# Substitutions in a nanobody directed at the flavin reductase RutF

The target is RutF, a flavin reductase (DIM6/NTAB) family NADH-FMN oxidoreductase from Micromonospora.

Target sequence: MDEDDLSVPHRPDTGWLCADCARPWPCPIFRGRLRILYHRESDKLVTFMEHFRERAAEELTDLSPAEIEARFLGWISDPPPRRRLRSI

Starting nanobody, numbered sequentially: QVQLQESGGGLVQAGGSLRLSCAGSGRTSSISKVAWFRQAPGKEREFVSSIELSSGTTVYRDSVKGRFTIARDNAANAVYLQMNSLKPEDTAVYYCAAIDYRTLIIYWGQGTQVTVSS

Predicted starting complex, target first:
Amino acid sequence: MDEDDLSVPHRPDTGWLCADCARPWPCPIFRGRLRILYHRESDKLVTFMEHFRERAAEELTDLSPAEIEARFLGWISDPPPRRRLRSI
Amino acid sequence: QVQLQESGGGLVQAGGSLRLSCAGSGRTSSISKVAWFRQAPGKEREFVSSIELSSGTTVYRDSVKGRFTIARDNAANAVYLQMNSLKPEDTAVYYCAAIDYRTLIIYWGQGTQVTVSS
């Protein structure tokens, strides 16, 4: 179970890894937070993430355009699973 | 650093009203979106309402639409949630959250209790 500890920021480091869990940013926890923050606003969440996708594409040159798109945008399509957002 | 403080919760009878406030302090200039969530005992935290600060665009959970209004309080550097026609099922701890678009930090308040008696 992934417990979302809200005291942990899960922001990106300079290499686009999550500074707190070392997974590729946006990490699964941060994705969940963005989904609930952008409830019913997937179009605006895509717009928000597009700025980061563009920057990341310039910096992560070892990833294909398809890999970049999947990582930054591809996760937005579904409603959040109920268990992921449980407060600790 | 940003700190969010909720206020305005309390006990109210069904049909009554409360106004919650989410006051921001610290470096709030890059806060782009503020949202309210609520969590009842034994349940998962659920979305209530949000406001995009630049555009004024608002979103509401279906069960509160028409009863709750989210708005920016420019004078107080805050966002409020006006809750009208309250029902016992609105009973929960209400949290505000805000995202800083520059740092990508999401800040959460400590919560305020709303209890609606039948």

All structures are predicted, and whether a substitution strengthens, weakens or maintains binding is assessed by computation, not measurement.

## 1. K33S + I106L

With K33S + I106L, the candidate ranks far lower than the starting nanobody, which remains the reference. In CDR1, K33 lies against target L37 and Y38 and forms a salt bridge with target E41, while I106 in CDR3 meets target F30 and R33. The candidate cannot be placed reliably on the target. Serine cannot supply the salt bridge, but either substitution could be responsible.

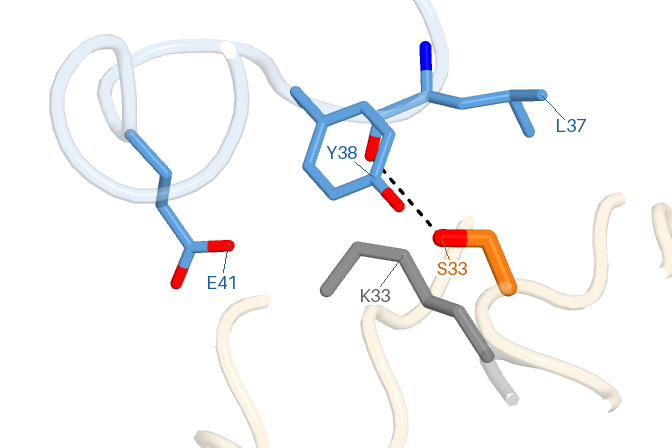
Binder K33S near target L37, Y38 and E41, with the old side chain in gray, the new in orange and target residues in blue. Each close-up shows one of several predicted models, with close polar atoms joined by dashes; a bond that most other predictions lack is treated as absent in the text.

## 2. A35S

A35S reduces predicted binding. This CDR1 alanine only grazes target L37, and the serine version has no dependable bound model. A hydroxyl may be unwelcome beside leucine, although so marginal a contact explains little.

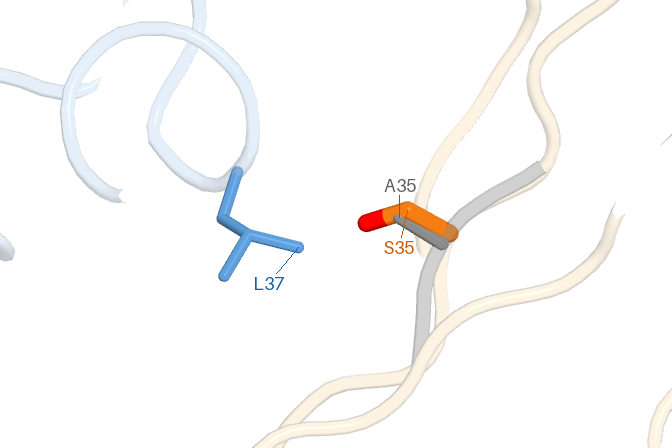
Binder A35S beside target L37.

## 3. K33M + V59T

The modelled interaction gets much weaker with K33M + V59T. Methionine resembles the hydrocarbon stem of lysine but has no charge to offer target E41. Threonine adds polarity in CDR2, where V59 rests against target H39 and E41. The new contacts are uncertain, and the two effects cannot be separated.

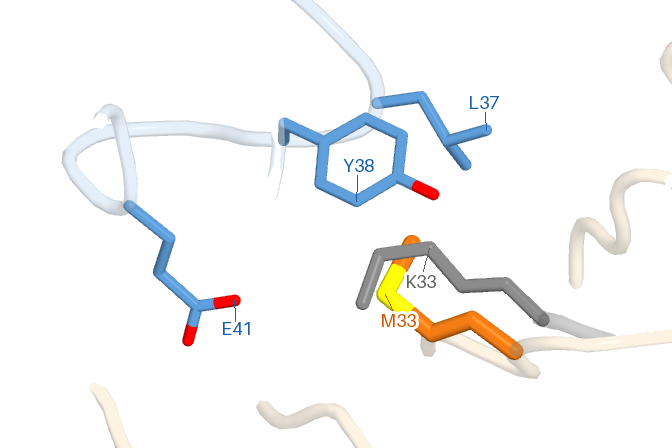
Binder K33M with target L37, Y38 and E41.

## 4. L104Y + I106K

L104Y + I106K is expected to reduce affinity sharply. In the reference, CDR3 residue L104 occupies a hydrophobic patch formed by target P12, W25, F48 and F52. Tyrosine may be too bulky there, and lysine at binder position 106 could be repelled by target R33. Both ideas remain tentative, since no convincing complex emerges.

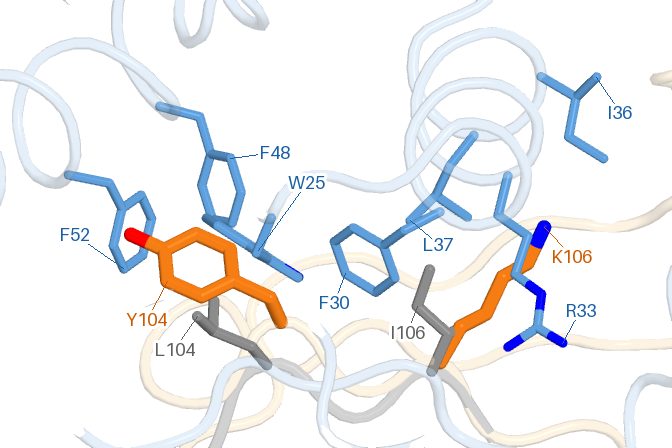
Binder L104Y + I106K, overlaid on the reference pose, among target W25, F30, R33, I36, L37, F48 and F52.

## 5. K33V

On its own, K33V ranks lower. Its placement on the target is unresolved, but a short, neutral branch cannot reproduce the salt bridge to target E41. This single substitution suggests that the charge or reach of lysine matters.

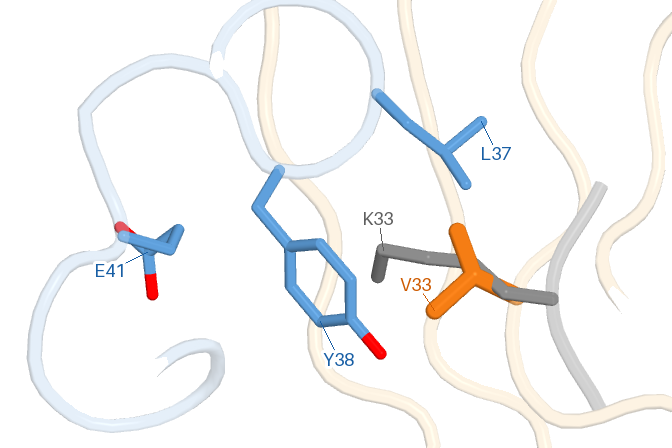
Binder K33V near target L37, Y38 and E41.

## 6. L104N

Predicted binding is improved by L104N, and this candidate becomes the reference. Asparagine keeps contact with target F48 and F52, leaves P12 and W25, and reaches H51.

Elsewhere, binder R45 gains a hydrogen bond to the backbone of target D4 while approaching the like-charged target R33, and binder Y95 meets target L6. Binder I105 and I106 lose target R11 and R33, respectively. These mixed changes do not clearly explain the benefit of a polar residue here.

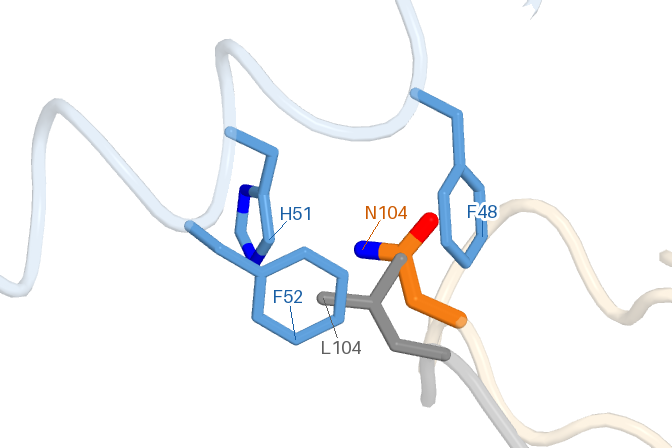
Binder L104N with target F48, H51 and F52, the earlier binder superposed on the new pose.

## 7. Y101D + N104P

Y101D + N104P makes the modelled interaction much stronger, and both substitutions are carried forward. In CDR3, Y101 has no consistent partner, whereas D101 lies against target F48. P104 gives up target H51 but engages P12, W25, F30, F48 and F52. Its compact, nonpolar ring plausibly suits these aromatic residues and may stiffen the loop.

The nanobody also shifts. Its E52 forms a salt bridge with target K44, and its I105 meets target P9 and R11. Binder R45 loses both the bond to target D4 and its proximity to target R33, and binder F47 leaves target I36. Neither substitution can be credited alone.

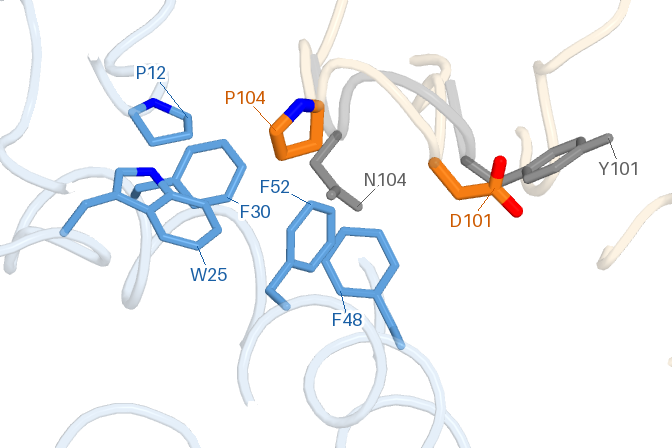
Binder Y101D + N104P with target P12, W25, F30, F48 and F52, the earlier binder superposed on the new pose.

## 8. K33I

K33I ranks far below the new reference. Isoleucine still touches target Y38 but loses both L37 and the salt bridge to E41. Lysine apparently does two jobs, packing through its stem and pairing through its charged tip, which isoleucine cannot combine.

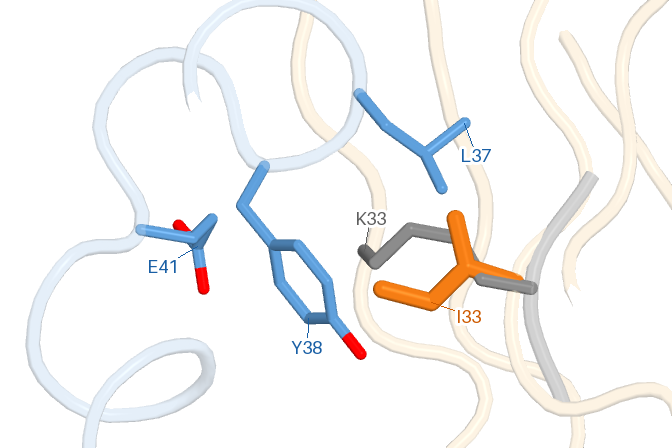
Binder K33I beside target L37, Y38 and E41.

## 9. K33V + D101I

A large reduction in predicted binding follows K33V + D101I. V33 retains target L37 and Y38, and I101 contacts target F48 as aspartate does, but the salt bridge to target E41 disappears. The binder also moves, separating its I105 from target R11 and its I106 from target L37. The missing charge is again a likely contributor, although it is not isolated here.

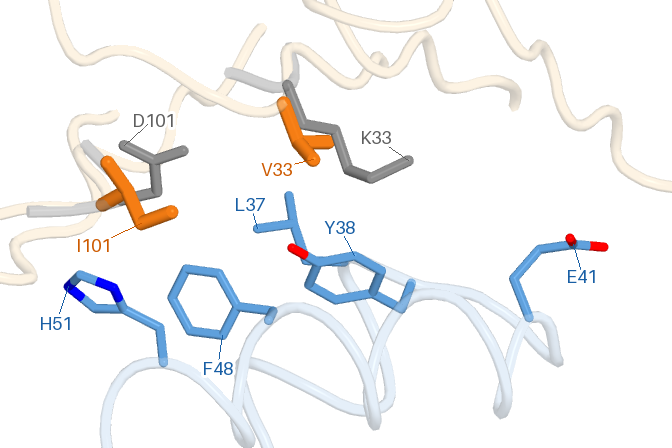
Binder K33V + D101I with target L37, Y38, E41, F48 and H51.

## 10. T57N + V59T

The CDR2 pair T57N + V59T is expected to reduce affinity. T57 brushes target E41 and K44, while N57 brushes only K44. T59 preserves the contact of valine with target E41 and adds a hydrogen bond to it. The contacts do not account for the decline, though a new hydrogen bond need not repay the cost of removing water from polar groups.

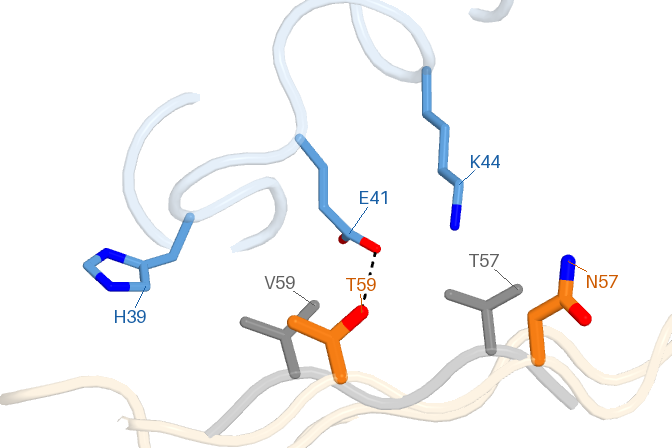
Binder T57N + V59T near target H39, E41 and K44.

## 11. E52G

E52G weakens the modelled interaction. The CDR2 glutamate pairs with target K44, whereas glycine makes no lasting contact. Binder W108 gains a contact with target R33, which appears not to compensate. The lost salt bridge is the simplest explanation, with added loop flexibility another possibility.

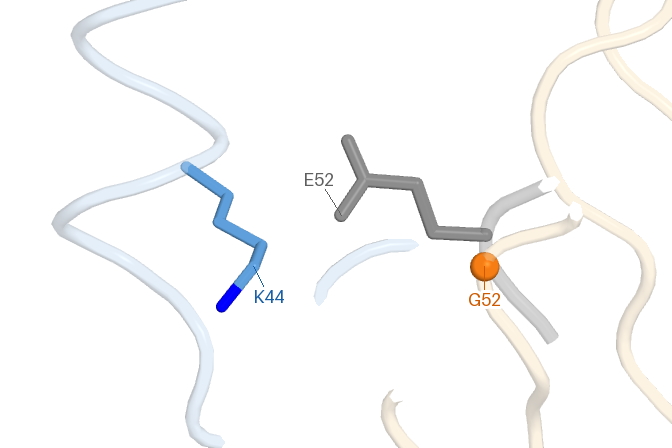
Binder E52G beside target K44.

## 12. K33R + T57S

The candidate carrying K33R + T57S ranks higher and takes over as the reference. Arginine preserves the packing against target L37 and Y38 and the salt bridge to E41, although it lies near the positive target K44. S57 turns a glancing contact with that lysine into a hydrogen bond, and binder T103 now meets target R11. The gain could come from the broader charged group of arginine, the serine hydrogen bond, or both.

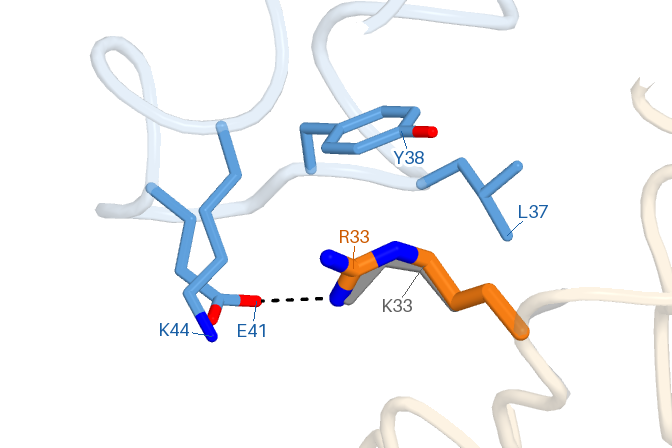
Binder K33R with target L37, Y38, E41 and K44.

## 13. R33N

Predicted binding is greatly reduced by R33N. Asparagine touches target Y38 and hydrogen-bonds to it, but engages neither L37 nor E41. Binder T103 and I106 also lose target R11 and L37, respectively. A short, neutral amide seems a poor replacement for a long cation, even though it removes the like-charge encounter with target K44.

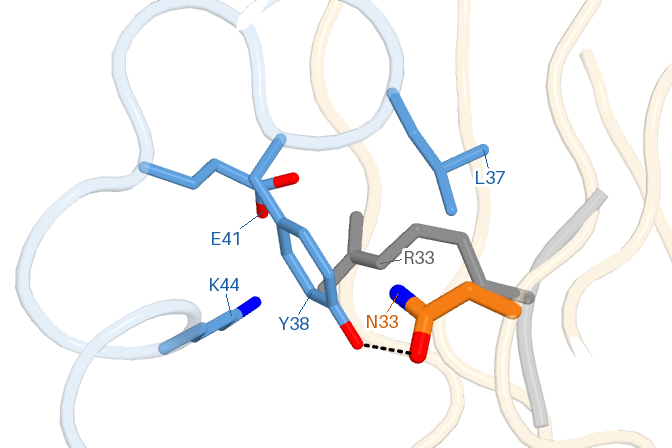
Binder R33N near target L37, Y38, E41 and K44.

## 14. T103W

With T103W, the modelled interaction becomes far weaker. Threonine and tryptophan both contact target R11 from this CDR3 position, and binder W108 gains target R33, so the contacts leave the result unexplained. The large indole may be difficult for the loop to accommodate.

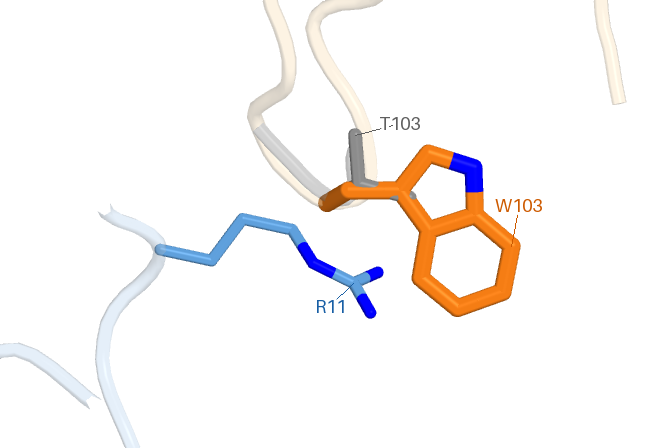
Binder T103W beside target R11.

## 15. R33L + E52D

R33L + E52D ranks lower than the reference. Leucine maintains packing with target L37 and Y38 but forfeits the salt bridge to E41. D52 keeps the charge pairing with target K44 without the packing that the longer glutamate provides, and binder T103 parts from target R11. Either substitution may contribute.

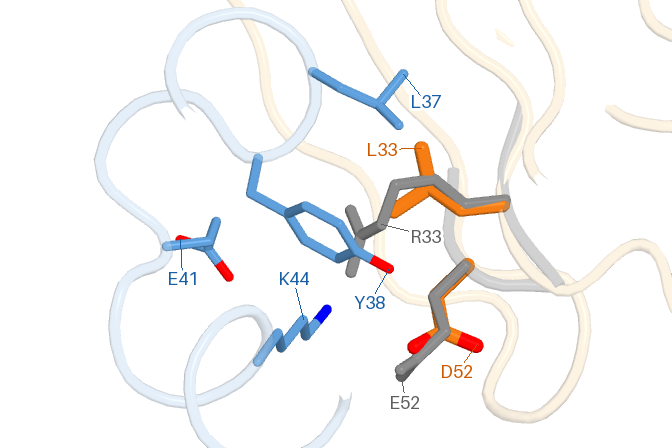
Binder R33L + E52D with target L37, Y38, E41 and K44.

## 16. S50W + I105F

Affinity is expected to fall steeply with S50W + I105F. In CDR2, S50 only skims target L37 and E41, whereas W50 rests against E41. In CDR3, phenylalanine exchanges the contact of I105 with target P9 for one with R11.

Binder F37 and R45 gain target L6, and R45 pairs with target D4. However, binder R33 loses target L37, binder F37 loses target I36, and binder S57 loses its hydrogen bond to target K44. Added bulk at either site may displace these neighbours.

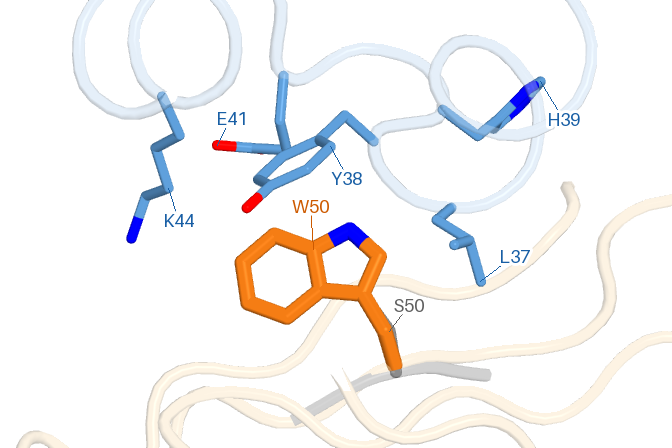
Binder S50W among target L37, Y38, H39, E41 and K44.

## The resulting design and the preferences of the target

The best design is candidate 12, which carries K33R + T57S + Y101D + L104P relative to the starting nanobody. It ranks far higher than the start, and its interface is predicted with confidence.

Final sequence: QVQLQESGGGLVQAGGSLRLSCAGSGRTSSISRVAWFRQAPGKEREFVSSIELSSGSTVYRDSVKGRFTIARDNAANAVYLQMNSLKPEDTAVYYCAAIDDRTPIIYWGQGTQVTVSS

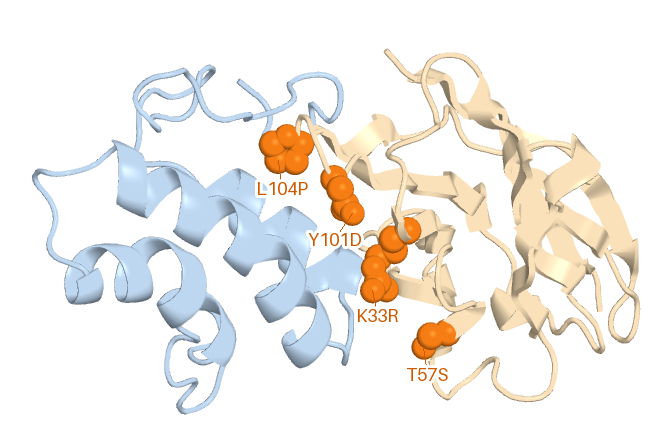
The whole final complex, with the target pale blue, the binder pale orange and side chains that differ from the start as orange spheres.

The predictions favor complementary charges around target E41 and K44. Binder position 33 does best with a long, positive side chain, arginine or lysine, that lies along target L37 and Y38 and pairs with E41. Opposite target K44, they favor glutamate at binder position 52, accompanied in the best design by serine at 57.

In CDR3, the preferred combination is proline at 104, against target P12, W25, F30, F48 and F52, with aspartate at 101. Binder I99, I106 and F37 add hydrophobic packing around target L37. Binder F47, D62 and W108 engage target H39, R40 and L6, respectively, although their importance is untested.

The predictions argue against a neutral residue at binder position 33, glycine at 52, serine at 35 and tryptophan at 103. Larger aromatics at 50, 104 and 105, asparagine at 57, threonine at 59 and replacements of I106 are also disfavored, but on the evidence of paired substitutions only.